Editing a minibinder against ribose 5-phosphate isomerase B

The target is a bacterial ribose 5-phosphate isomerase B, an enzyme that interconverts ribose 5-phosphate and ribulose 5-phosphate.

Target sequence: MSIVYIASDHAGFHLKDFLAEYLVGKGHEVHDLGPASDAGCDYPDSARLVTDALLQREDALGILICGTGIGMSMAANRVHGIRAALATCEFHARACRAHNNANILCLGERVTGQGLAADLADIFLSTPFEGGRHLRRVQKFD

The site spans a helix bearing F13, K16, D17, A20, E21, V24 and G25, a neighboring strand from E29 to D32, and the loop residues H28, L33, A36 and S37. The binder has 64 residues, with an N-terminal loop lying along the target's strand and a first helix facing the target's helix.

Starting binder sequence: MPNVVSFAGLNPAQRREGRKLYRAAKREVRRAAKRLSGEPLNQVTARIFRKLRAELRRLAAQNQ

All structures and binding outcomes here come from computer prediction, and none has been measured. Each mutant is made from the running best, initially the starting binder, and compared with it. Edits always refer to binder residues.

The first mutant combines V5A in the loop with Y22I in the first helix, and predicted affinity decreases sharply. V5 normally rests against the target's V24 and shares a backbone hydrogen bond with its V30, while Y22 lies against its E21. The mutant has no reliable bound structure. Both replacements are smaller and may leave the interface underfilled, but their effects cannot be separated. Neither is kept.

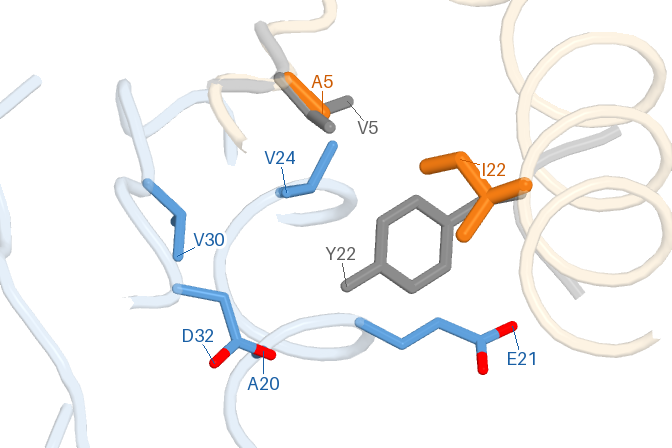
V5A and Y22I near target A20, E21, V24, V30 and D32, with old side chains in gray, new ones in orange and target residues in blue. Each close-up shows one of several predicted models, with close polar atoms joined by dashes; the text goes by what most predictions agree on, which may be fewer bonds.

With N3S and R15M, predicted binding is improved. In the loop, N3 hydrogen bonds to the backbone of target D32, whereas serine only grazes that strand. In the first helix, R15 hardly reaches target G25, but methionine settles against it. Glycine leaves the target's backbone exposed, so a flexible nonpolar side chain may be a good cover, although either edit could be responsible. This mutant becomes the running best.

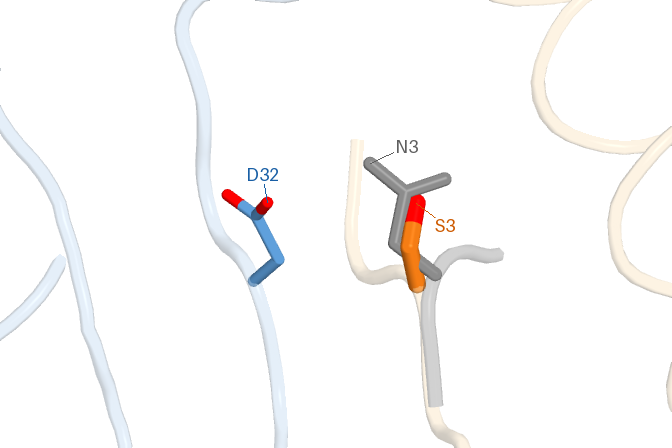
N3S beside target D32.

The pair Y22F and R30K, both in the first helix, is predicted to be neutral. Phenylalanine keeps the contact with target E21 and adds V24. Lysine loses the arginine's salt bridge to target D17 and its contact with F13. Elsewhere, binder P2 gains target L33 and binder V29 leaves target A36. Gains and losses may cancel, and the running best stays.

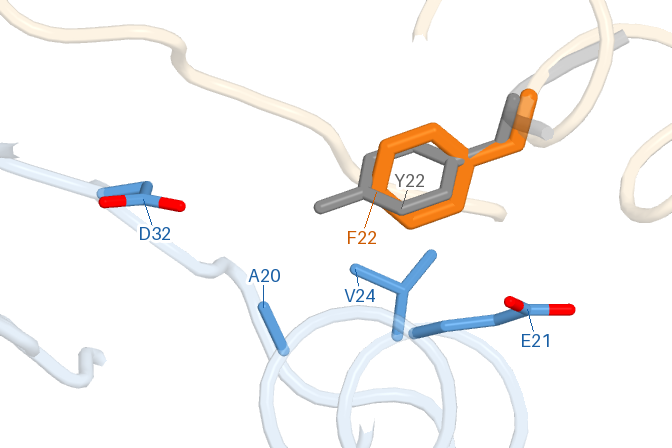
Y22F among target A20, E21, V24 and D32.

A mutant carrying V29P and A33S is predicted to bind worse. Further along the first helix, V29 lies against target A36, and A33 brushes A36 and S37. Neither replacement holds a lasting contact, and binder V4 also loses target E29. Proline lacks the amide hydrogen that a helix needs, so local distortion is plausible, though serine may contribute. Both are dropped.

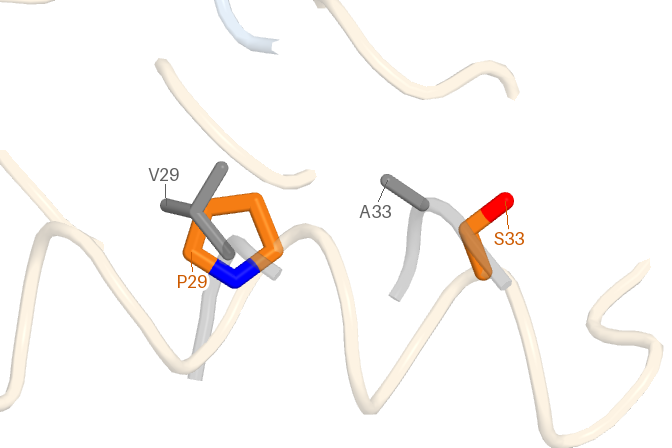
V29P and A33S, with the old binder overlaid on the new pose and no target residue close enough to show.

The single edit M1S brings a large increase in predicted affinity. Methionine at the tip of the loop only skims target L33. Serine instead sits against target H31 and hydrogen bonds to it through both backbone and side chain. A small polar residue suits the histidine's polar ring and probably fastens the end of the loop to the strand. M1S joins the running best, in which S3 also hydrogen bonds to the backbone of target D32.

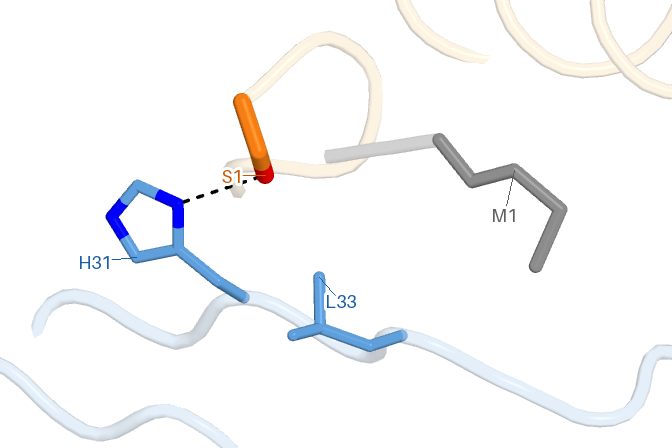
M1S near target H31 and L33, with the old binder overlaid on the new pose.

Two loop edits, V4F and F7H, are predicted to be strongly deleterious. V4 lies across target E29 and H31, and F7 covers target V24 and G25. No dependable pose emerges for the mutant. Phenylalanine may crowd the strand where a compact valine fits, or histidine may be too polar for the patch at V24. The running best is unchanged.

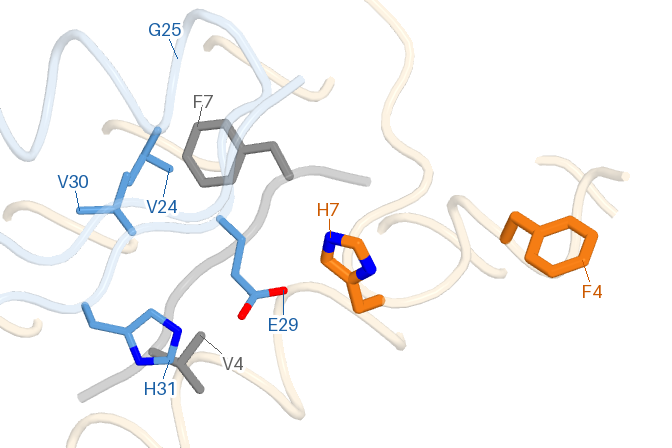
V4F and F7H overlaid on the earlier pose, near target V24, G25 and E29 to H31.

Predicted binding is greatly reduced by S6E with A33Q. Loop residue S6 rests on target E29 and helix residue A33 on target A36, and both contacts disappear. The binder shifts, breaking the hydrogen bonds from S1 to target H31 and from S3 to the backbone of target D32. The new glutamate may be repelled by E29, and glutamine may need more room than alanine. Neither edit is retained.

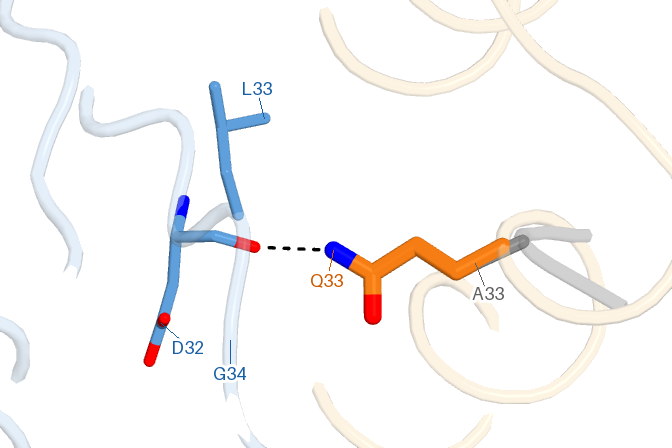
A33Q near target D32, L33 and G34, with the old binder overlaid on the new pose.

R30Q, together with L41V in the second helix, leaves predicted binding essentially unchanged. Glutamine gives up the salt bridge to target D17 but stays against F13 and adds S37. Position 41 only grazes target A36 with either side chain. This is the second neutral mutant lacking the R30 salt bridge, which suggests that it is dispensable. The running best stays.

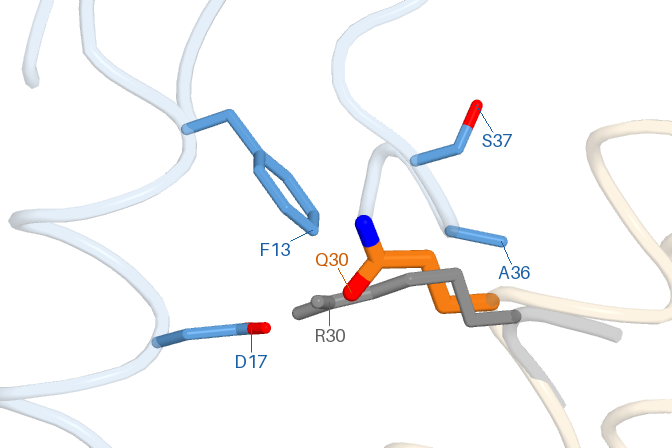
R30Q among target F13, D17, A36 and S37.

The mutant with S6I and R23Y is predicted to bind much worse. Isoleucine in the loop touches target H31 as well as E29. Tyrosine in the first helix still lies against target E21 but cannot replace the arginine's salt bridge. The pose moves, and S1 and S3 again lose their hydrogen bonds to the strand. New nonpolar contacts appear to be poor compensation for these polar ones, and the edits are discarded.

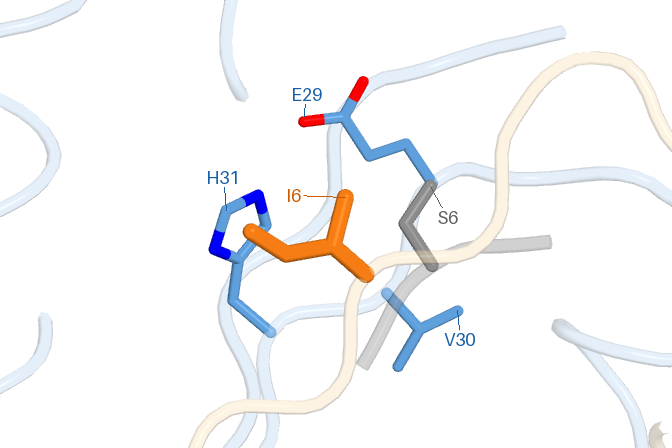
S6I beside target E29, V30 and H31, with the old binder overlaid on the new pose.

When M15T, R16K and F49Y are combined, predicted affinity falls steeply. M15 only lightly touches target G25 in the running best, and neither R16 beside it nor F49 in the second helix has a persistent target contact. The mutant cannot be placed reliably. Threonine is less favorable in helices than methionine, but the contacts do not explain so large a loss. The running best stays.

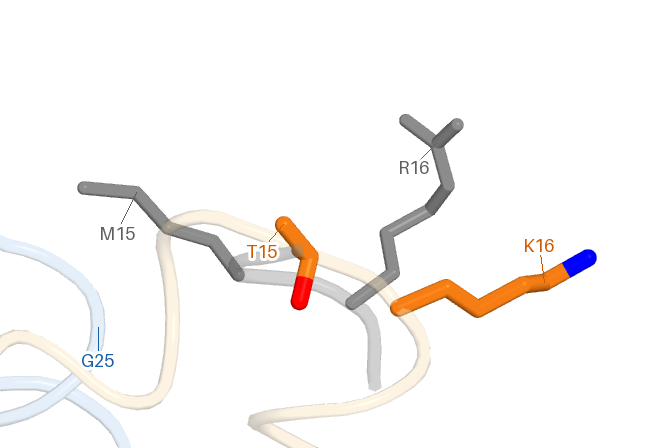
M15T and R16K overlaid on the earlier pose, near target G25.

R19L and L21H, both in the first helix, are predicted to be beneficial. R19 hardly touches target E21, whereas leucine lies against target G25. Position 21 has no lasting target contact before or after. As with R15M, a nonpolar residue replaces a poorly engaged arginine and covers the exposed glycine. That is the likelier explanation, although an indirect effect of histidine is possible. Both edits enter the running best.

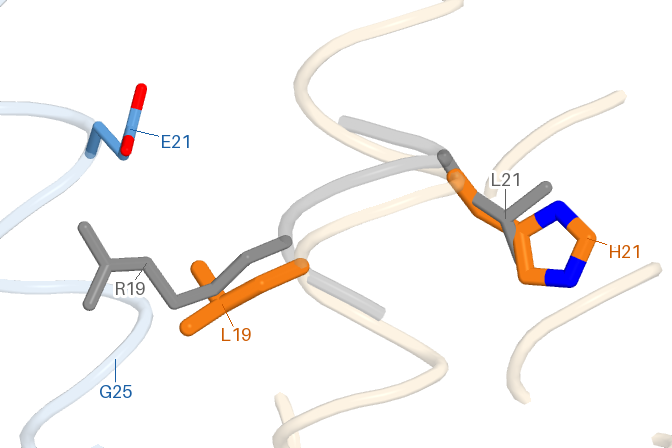
R19L and L21H with target E21 and G25.

For S6N, L19Y and V29F together, predicted binding is severely reduced. The original residues rest on target E29, G25 and A36 respectively, and the mutant has no trustworthy pose. Every replacement is larger, so crowding at these close contacts is a reasonable guess, though no single edit can be blamed. None is carried forward.

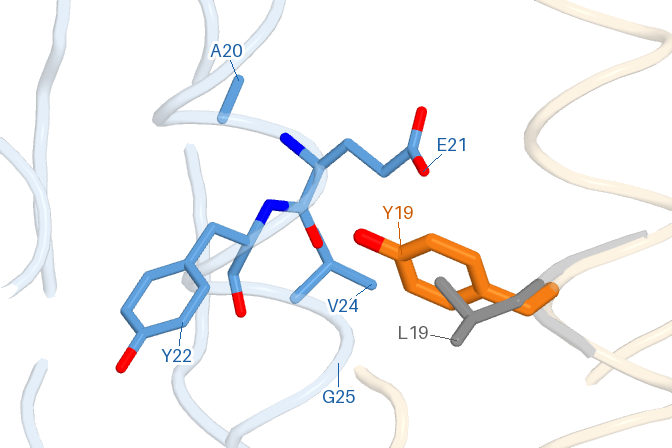
L19Y overlaid on the earlier pose, near target A20, E21, V24 and G25.

With R23Q and V29R, predicted affinity decreases. Glutamine turns the salt bridge to target E21 into a hydrogen bond. The new arginine keeps the contact with target A36 and forms a salt bridge with D32, but it also approaches the positive K16. Meanwhile binder K26 loses its own bridge to D32, and binder L19 moves from target G25 to E21. The added charge seems to displace an existing interaction more than it supplies a new one. Both edits are dropped.

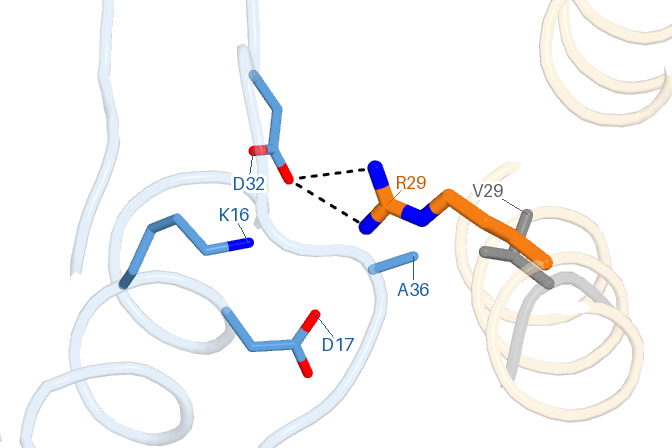
V29R among target K16, D17, D32 and A36.

The combination of Y22R, K26H and L41M is predicted to be deleterious. Y22 lies on target E21 and V24, while K26, one turn along the helix, forms salt bridges with target D17 and D32. In the mutant, R22 takes over those bridges, H26 hydrogen bonds to D17, and position 41 loses target A36. The binder shifts and its loop pairs differently with the strand, losing the S1 and S3 hydrogen bonds. Reaching the same acids from another position apparently does not preserve the fit, and the running best stays.

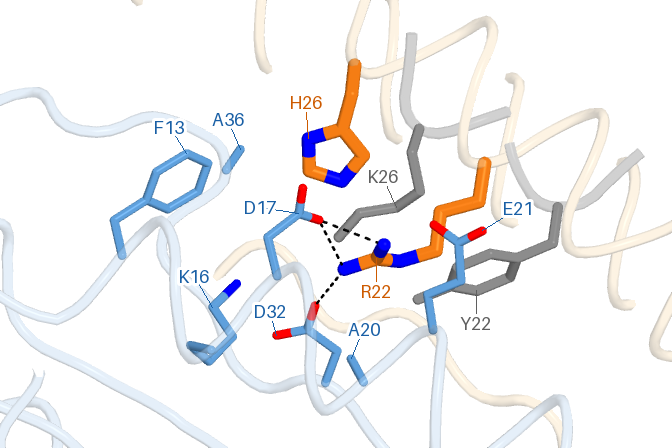
Y22R and K26H near target K16, D17, E21, D32 and A36.

K26A alone causes a large drop in predicted affinity. Alanine cannot replace the lysine's salt bridges to target D17 and D32, and no reliable complex is predicted. Although the lysine sits near the like charge of target K16, its pairing with two acids appears to outweigh that repulsion. K26 is kept.

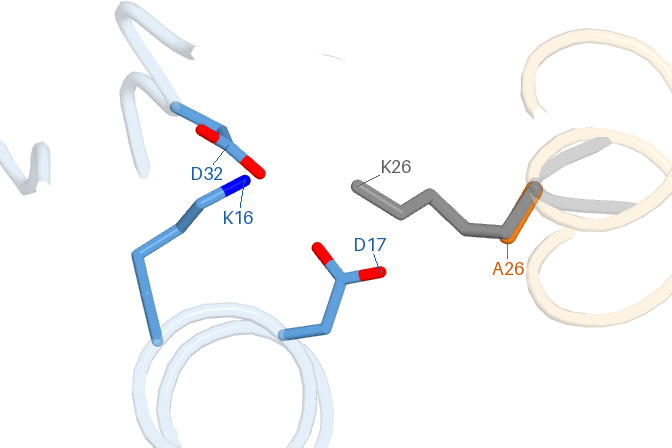
K26A overlaid on the earlier pose, near target K16, D17 and D32.

A mutant with F7M, V29I and F49Y is predicted to bind better. Methionine in the loop keeps target V24 but releases G25, which binder M15 now contacts more fully. Isoleucine stays on target A36 as binder L41 leaves it, and Y49 just reaches target D32. The conservative changes may refine the fit, but the contacts do not single out a cause. F49Y also appeared with M15T and R16K, so it is not prohibitive in every setting. All three edits pass into the running best.

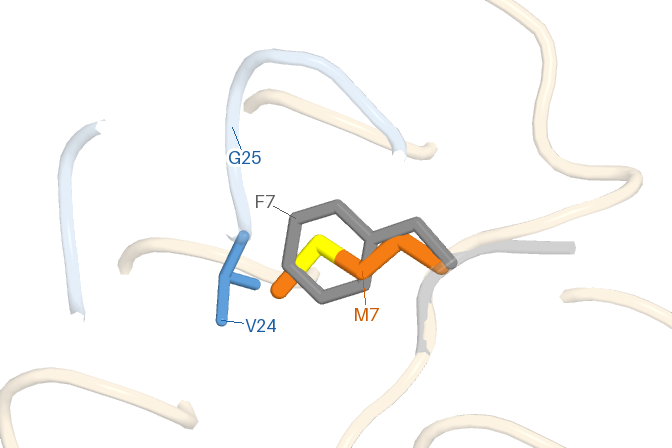
F7M beside target V24 and G25.

Adding S3E and M15F greatly reduces predicted binding. S3 lies against target D32 and hydrogen bonds to its backbone, whereas glutamate only skims the strand. Phenylalanine covers target G25 and extends to G27. The helix contacts also rearrange, with binder R30 bridging to target E21 and binder I29 leaving target A36. Placing an acid beside D32 is a plausible cause, though the bulkier ring may share the blame. Neither edit is kept.

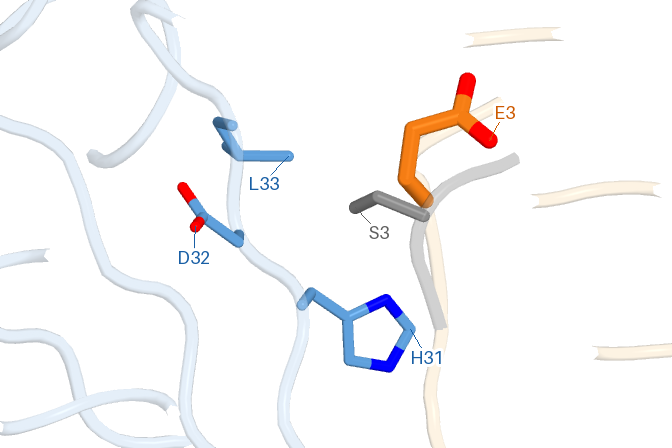
S3E near target H31, D32 and L33.

With A33Y alone, the binder is predicted to bind worse. Alanine touches target A36, and tyrosine reaches both A36 and P35. However, binder I29 loses A36 and binder S3 no longer lies against target D32. The large ring probably disturbs the fit elsewhere by more than its extra contact repays, so A33 stays.

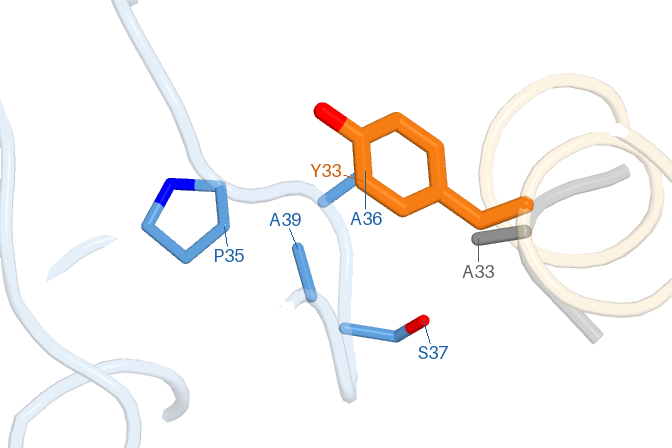
A33Y among target P35, A36, S37 and A39.

The best design overall carries M1S, N3S, F7M, R15M, R19L, L21H, V29I and F49Y. It is predicted to bind far better than the starting binder, and its interface is modelled with confidence.

Final binder sequence: SPSVVSMAGLNPAQMREGLKHYRAAKREIRRAAKRLSGEPLNQVTARIYRKLRAELRRLAAQNQ

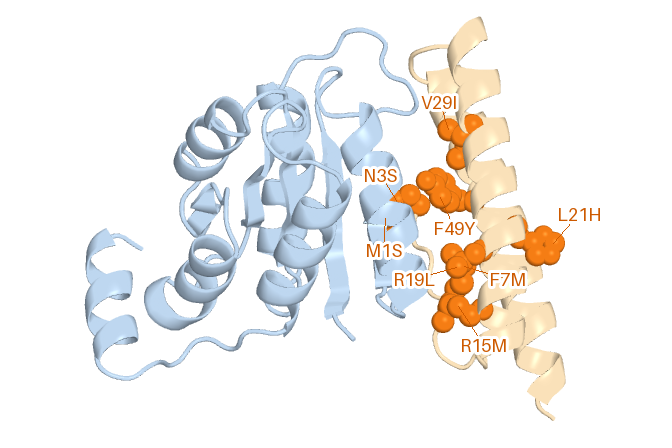
The final complex, with the target in pale blue, the binder in pale orange and side chains that differ from the start as orange spheres.

Along the target's strand, the predictions favor a closely fitted loop. Serines at binder positions 1 and 3 hydrogen bond to target H31 and the backbone of D32, V4 and S6 rest on target E29, and V5 pairs its backbone with target V30. On the target's helix, they favor nonpolar cover, with binder V5, M7 and an aromatic residue at 22 over V24, and binder M15 and L19 over G25. Positive charge is favored at binder K26, between target D17 and D32, and probably at R23, opposite target E21, while position 30 is more forgiving. Target A36 is best met by an aliphatic residue at 29 and a small one at 33.

The predictions argue against removing K26, putting acids at binder positions 3 or 6, placing proline in the first helix, or adding bulk that dislodges the loop from the strand. The evidence is clearest for serine at 1, lysine at 26 and avoiding a large ring at 33, since those edits were made singly. The other preferences are inferred from combined edits.